Nanobody mutations against a zinc resistance-associated protein

The problem at this site is to cover exposed tryptophan, methionine and leucine side chains while accommodating the glutamines and charged residues among them. The target is a zinc resistance-associated protein from Pseudomonadota, and the surface in question is mostly helical, with a glycine-rich loop alongside. All structures and binding effects described here are computed, and none has been measured.

Target sequence: MMGQYGGGMPWMGAGMGPGMAGSYTMMPWAPPGLTSEQVQKIGQLQTESAARNRGLMQQAWEVQARLNGLYTADKRDWNEIRTASRTLFDLQRQQMDAMIDMQQKIDGLLTDSQRQEISRAWRGYGWMGAN

Starting nanobody: DVQLVESGGGSVQAGGSLRLSCAASGRTSSFNVLAWFRQAPGKEREFVVAIIQSDGDTSYADSVKGRFTISVDNAKDTVYLQMNSLKPEDTAVYYCAASKEAWPTVGTKIYWGLGTQVTVSS

This is the structural model for those sequences.
Amino acid sequence: MMGQYGGGMPWMGAGMGPGMAGSYTMMPWAPPGLTSEQVQKIGQLQTESAARNRGLMQQAWEVQARLNGLYTADKRDWNEIRTASRTLFDLQRQQMDAMIDMQQKIDGLLTDSQRQEISRAWRGYGWMGAN
Amino acid sequence: DVQLVESGGGSVQAGGSLRLSCAASGRTSSFNVLAWFRQAPGKEREFVVAIIQSDGDTSYADSVKGRFTISVDNAKDTVYLQMNSLKPEDTAVYYCAASKEAWPTVGTKIYWGLGTQVTVSS
């Protein structure tokens, strides 16, 4: 086993906030001692999550294109604007759920010791709002 | 204010290829998303492909996967769409699009091109 910690693989996915789905860009660490099997399974989960996120992002861009057309029309249809806007927020909710689902599945692959290491690292870093 | 101008559209027979270009009046590197959309008559504008420049990730609509390729030349401020194995259902006006945000919100500005017609005959 190589024993190299983390191996440069961002464990948490994409950046923070709605525009950076599925990642904590400020928290790139991984727990020490991931086995080759854990690394492989985590990579598979990240790949599956990325595919789901691409589908949600495609839908979000189509809704935004529709919103752009609705706002630039000579007569604004405020009911359709409200409906499309709500759809865009629901897609953002689905993106957040997909990210959390991936994190939950990854967490389930870890040992108790590995989870405790992540929790300690998170507390040292998370004074910025992750309590 | 950035303007996007497409070119390279035209008529082609099924199975043929076309390469669209989208020239930006500003720096394409200032946008996180560069994309192509298309609109067939009587239909809403639909997503074709996008590239997220911050990580290089690309997303293709299922109907064009394996046939279309997006590329960006930030030195020339130009976005390209290589379209191969064209089908009659690819007939549409193709629009270049750009956004500074990778994930759109209600207030996200989309910079649209003027569109270029692609017609695929059987």

Numbering runs sequentially along each chain, without an antibody numbering scheme. At the start, the binder surrounds target W61 with V33 from CDR1, F37 from the framework and several CDR3 residues, while its W103 reaches target L56, M57, A60, Q92 and Q95. Mutations are always in the binder. Each variant is built on and compared with the incumbent, the best design so far.

The first variant combines G107K and I110D in CDR3. G107 grazes target Q64, and I110 packs against target W61 and Q64. Think of the pair as neutral for predicted binding. K107 finds no steady partner, while D110 gives up W61 and hydrogen-bonds to Q64. Binder W112 also loses its hydrogen bond to target N68. The polar gain may offset these losses, and the starting design remains the incumbent.

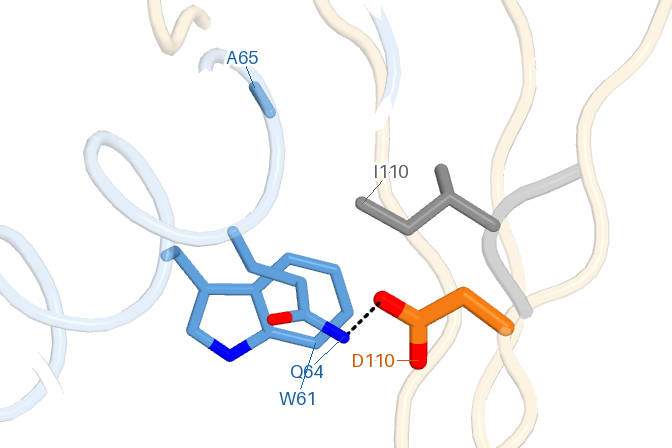
I110D beside target W61, Q64 and A65, with the old side chain gray, the new one orange and target residues blue. In every panel, a dashed line is a polar contact in that particular model; the discussion ignores those that don't recur across predictions.

T58S removes a methyl group from a CDR2 residue that only brushes target R54. This variant is expected to keep the incumbent's affinity. Serine makes the same marginal contact, which suggests the methyl contributes little. The mutation is not retained.

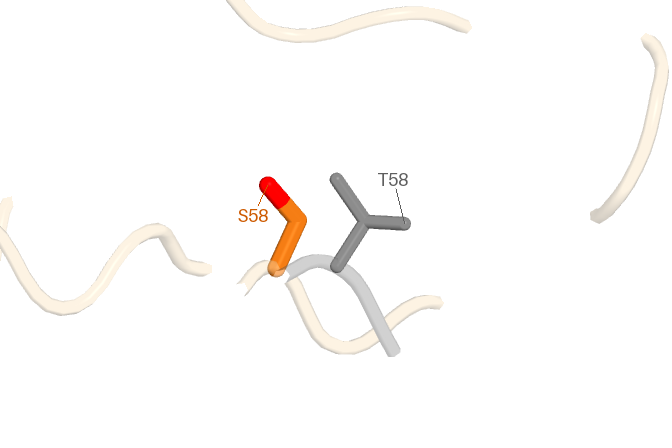
T58S, with no target residue close enough to be drawn.

A102V and T108Q change CDR3 residues that make backbone hydrogen bonds, A102 to target W61 and T108 to target Q64. With both, the modelled binder holds the target about as firmly as before. V102 keeps its bond and adds packing on target M57, but Q108 hardly reaches Q64, and the bond from binder W112 to target N68 disappears. Gains and losses plausibly cancel, leaving the incumbent in place.

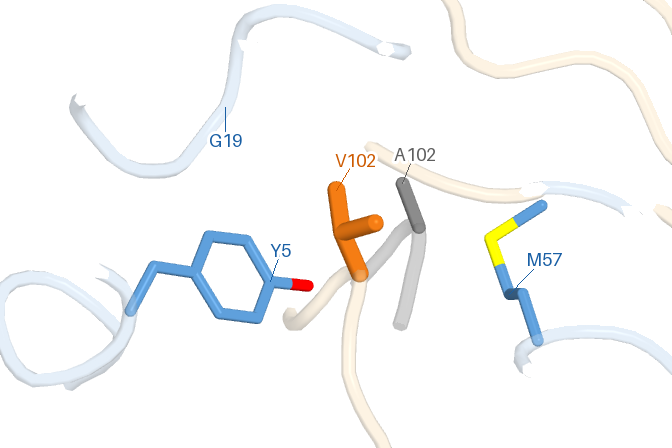
A102V with target Y5, G19 and M57.

Next come S59K in CDR2 and P104L in CDR3. S59 lightly touches target R54, while P104 lies against target A60, W61 and Q64. The combination is predicted to be binding-neutral. K59 packs on target R54 and Q58, and L104 keeps the proline's partners. The pose shifts, bringing binder A35, F47 and A97 onto W61 but costing hydrogen bonds to target Q64 and N68 and the contact between binder W103 and target M57. This looks like an even exchange, and neither mutation is kept.

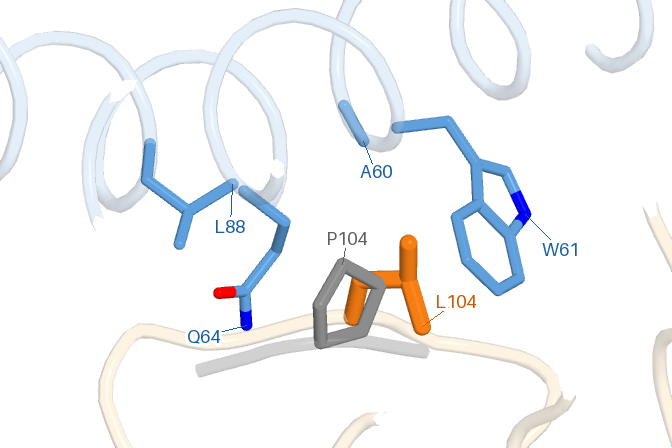
P104L with target A60, W61, Q64 and L88.

V33A shortens a CDR1 side chain that packs directly on target W61. The predicted affinity is improved. A33 itself scarcely touches the tryptophan, but binder A35, F47 and A50 now pack against it. The likely explanation is that removing the valine's branches lets the indole ring settle more comfortably into the binder, outweighing the hydrogen bonds lost from binder T108 and W112. V33A becomes part of the incumbent.

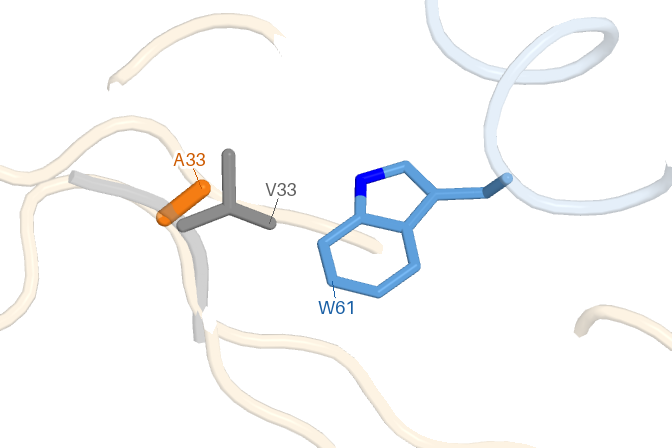
V33A and target W61, with the old binder laid onto the new pose.

I52Y puts an aromatic ring in CDR2, where isoleucine now contacts target G19 and M57. If it is engineered into this binder, the target is predicted to find a looser partner. Y52 keeps M57 but loses G19, and binder A50 and A97 come away from target W61. Binder S59 and W103 pick up contacts, evidently without compensating. The larger ring may disturb the seating of W61, so isoleucine stays.

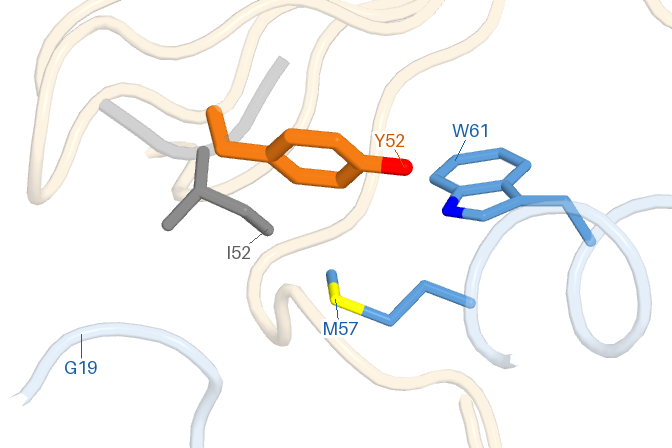
I52Y with target G19, M57 and W61.

V106I adds a carbon to a CDR3 residue resting on target L88 and F89. Think of it as a downgrade to computed binding. Isoleucine keeps both partners and also reaches target S85, yet binder A50 and A97 lose target W61, and binder W103 loses target N53. Extra bulk here may displace the rest of the interface, so a local gain need not help the whole. Valine is retained.

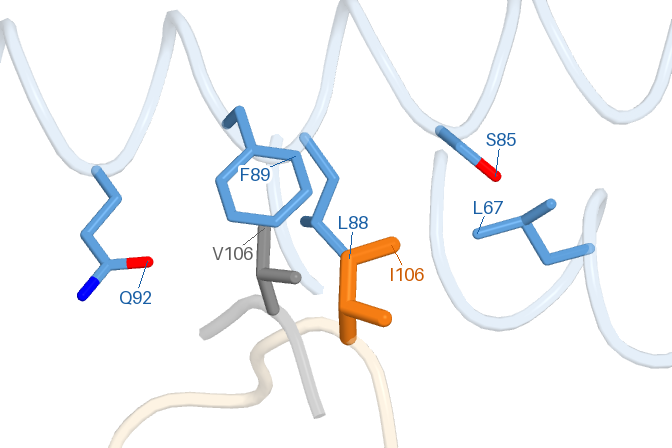
V106I with target L67, S85, L88, F89 and Q92.

E101N and T105M are both in CDR3. E101 has no persistent contact, while T105 packs on target Q92 and makes a backbone hydrogen bond to target Q64. The variant is expected to match the incumbent's affinity. N101 remains unengaged, and M105 finds only the partners threonine had. Binder P104 gains a backbone bond to Q64 as binder W103 leaves target N53. Methionine's flexible length appears to buy nothing new, and the pair is set aside.

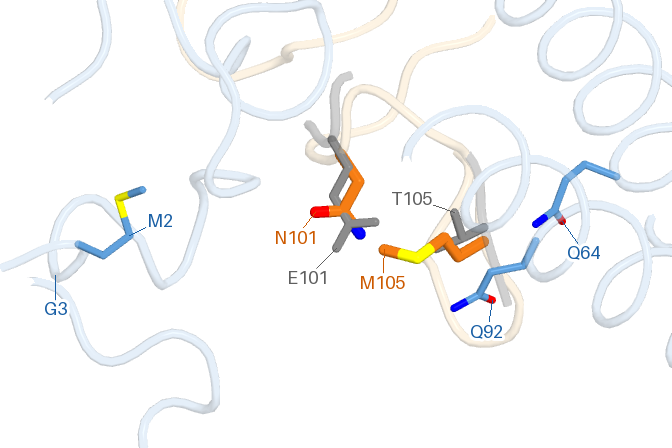
T105M and E101N with target M2, G3, Q64 and Q92.

A50Y and D55Y introduce tyrosines into CDR2. A50 packs on target W61, and D55 skims G19 and M20 in the target's loop. With these mutations, the modelled binder holds the target more firmly. Y50 spans target M57 and W61, Y55 lies against target G22 and S23, and framework R45 gains a hydrogen bond to target N68. Broad rings suit both methionine-aromatic packing and the exposed backbone of a glycine-rich loop, so either tyrosine could be responsible. Both enter the incumbent.

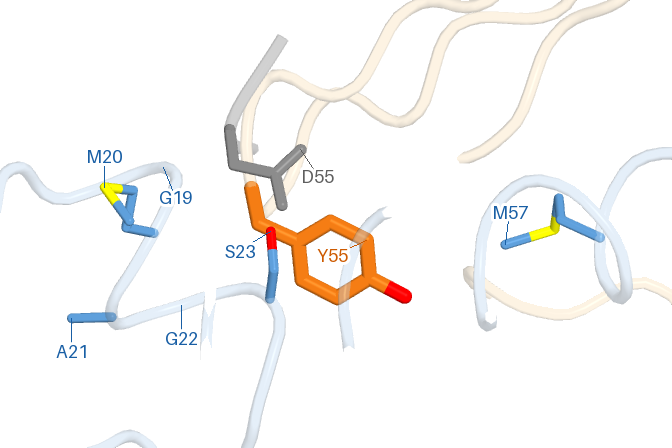
D55Y with target G19, M20, A21, G22, S23 and M57.

T28I changes a CDR1 residue with no steady contact, and the accompanying A102Y enlarges a CDR3 residue that now only grazes target M57. Together they are binding-neutral in the prediction. I28 stays out of the interface, while Y102 packs on target M16 and M57. Among other rearrangements, binder F37, R45 and Y55 lose target E62, N68 and G22, respectively. As with valine at 102, added packing seems to be offset elsewhere, and the incumbent stands.

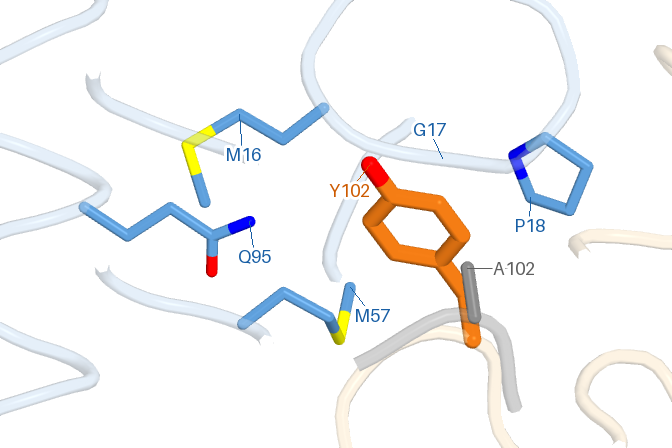
A102Y with target M16, G17, P18, M57 and Q95.

T58S returns, this time with T105F. T58 in CDR2 still brushes target R54, and T105 in CDR3 makes its backbone hydrogen bond to target Q64. The computed affinity is improved. S58 remains marginal, whereas F105 keeps the bond and packs against target A60, L91, Q92 and Q95. A rigid, flat ring can cover both hydrophobic side chains and the aliphatic stems of glutamines, a reach that methionine did not show. Because T58S alone was neutral in an earlier background, phenylalanine is the likelier source of the gain. Both mutations are carried forward.

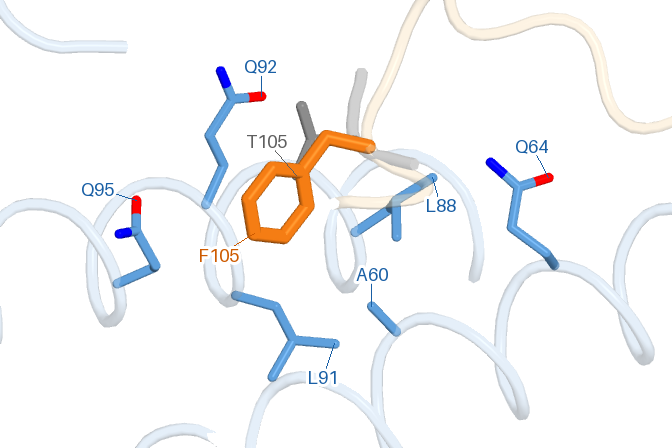
T105F with target A60, Q64, L88, L91, Q92 and Q95.

A35S in CDR1 and S99D in CDR3 alter small residues that both pack on target W61. If they are built into the binder, the target is expected to find it a much looser partner. Both new residues still touch W61, but the pose shifts: binder W103 leaves target L56 and M57, while binder P104 and F105 move toward target M99 and M96. Burying a hydroxyl or a carboxylate beside the indole could be costly, though the two effects cannot be separated. Neither mutation is kept.

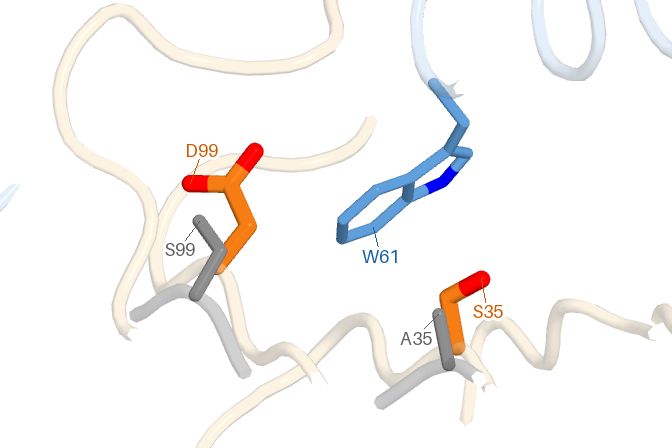
A35S and S99D with target W61.

S54D adds a negative charge at a CDR2 position with no lasting target contact. Think of it as a neutral mutation for predicted binding. Aspartate also finds no partner, presumably remaining in solvent. Binder Y55 loses its contact with target G17 at no evident cost, and the incumbent is unchanged.

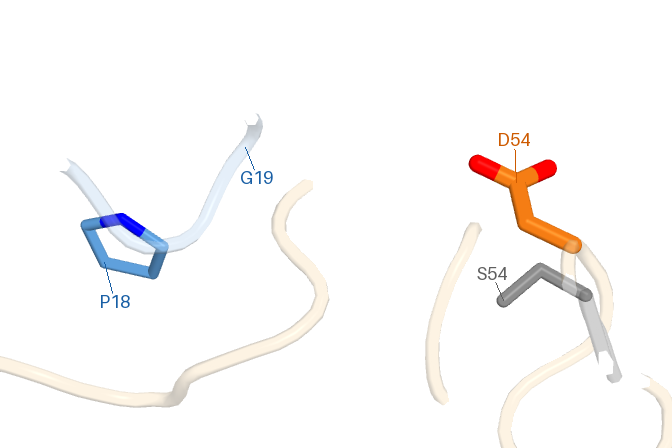
S54D with target P18 and G19.

F105S and I110Q replace hydrophobic CDR3 residues with polar ones. F105 covers target A60, L91, Q92 and Q95, and I110 contacts target W61 and Q64. This variant is predicted to lose a great deal of affinity. S105 retains only the backbone bond to Q64, Q110 loses W61, and binder P104 loses its own bond to Q64. Since the earlier variant containing I110D was tolerated, removal of the phenyl ring is the stronger suspect, although it is not isolated here. The incumbent stays.

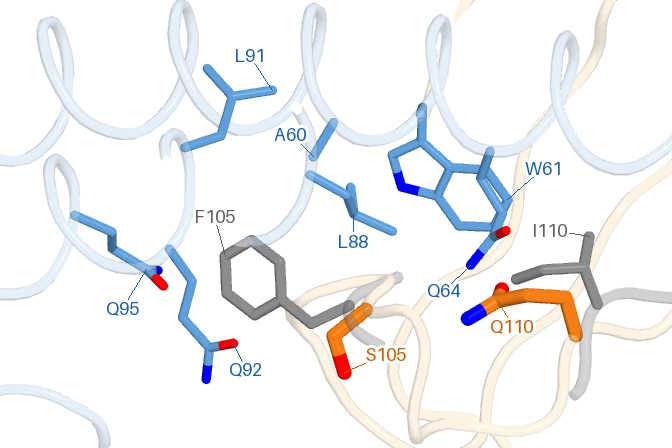
F105S and I110Q with target A60, W61, Q64, L88, L91, Q92 and Q95.

A35L enlarges the CDR1 alanine against target W61, while D57A removes a CDR2 carboxylate that forms a salt bridge with target R54. With both, the modelled binder holds the target far less firmly. L35 still touches W61 and A57 packs on R54, but the bridge is gone and the pose shifts. Binder Y50 leaves W61, and framework E44 and R45 lose their polar links to target R66 and N68. Crowding of the tryptophan, loss of the charge pair or both could explain the result, and the variant is dropped.

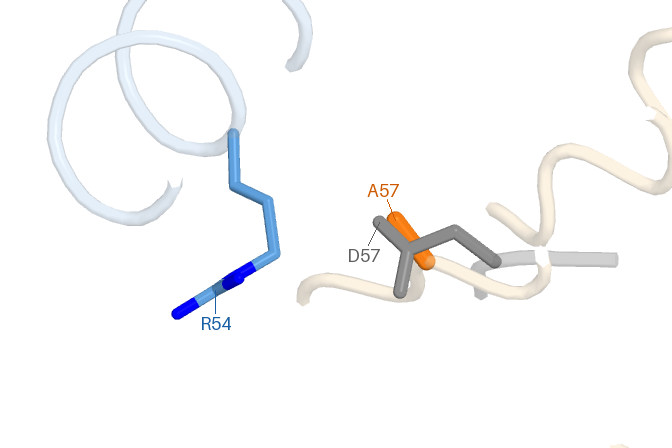
D57A with target R54.

The best design overall carries V33A, A50Y, D55Y, T58S and T105F. Its predicted binding is far better than the starting design's, although confidence in the modelled interface is only moderate.

Final nanobody: DVQLVESGGGSVQAGGSLRLSCAASGRTSSFNALAWFRQAPGKEREFVVYIIQSYGDSSYADSVKGRFTISVDNAKDTVYLQMNSLKPEDTAVYYCAASKEAWPFVGTKIYWGLGTQVTVSS

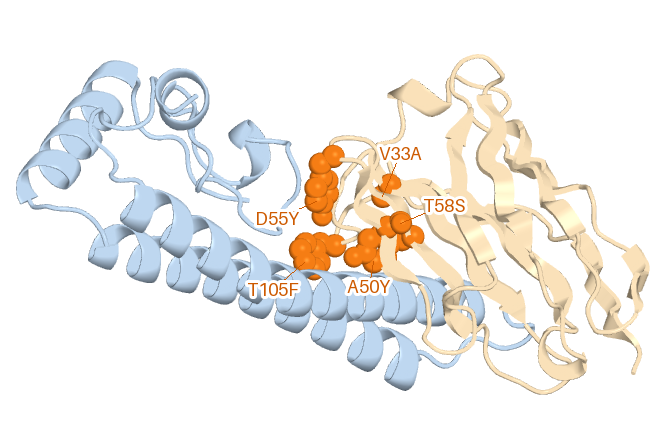
The final complex, with the target pale blue, the binder pale orange and side chains that differ from the start as orange spheres.

The predictions favor a roomy, largely nonpolar seat for target W61. Alanine at binder position 33 has the most direct support, with small, uncharged A35 and S99 lining the seat and F37, Y50 and I110 contributing larger surfaces. Both variants that change position 35 fare much worse in the models, though each carries a second mutation.

Around that seat, the models favor aromatic side chains in specific places: Y50 across target M57 and W61, W103 on target L56 and M57, F105 on the patch formed by target A60, L91, Q92 and Q95, and Y55 along the target loop, finally at M16, G17 and P18. The preferred design also keeps backbone hydrogen bonds from binder P104 and F105 to target Q64, and pairs binder D57, E44 and R45 with target R54, R66 and N68, respectively.

The predictions argue against enlarging binder I52 to tyrosine or V106 to isoleucine, and suggest caution over adding bulk at 35, placing charge at 99, shrinking F105 or removing the charge at 57. The changes tried at peripheral binder positions 28, 54, 58, 101 and 107 show no clear benefit of their own.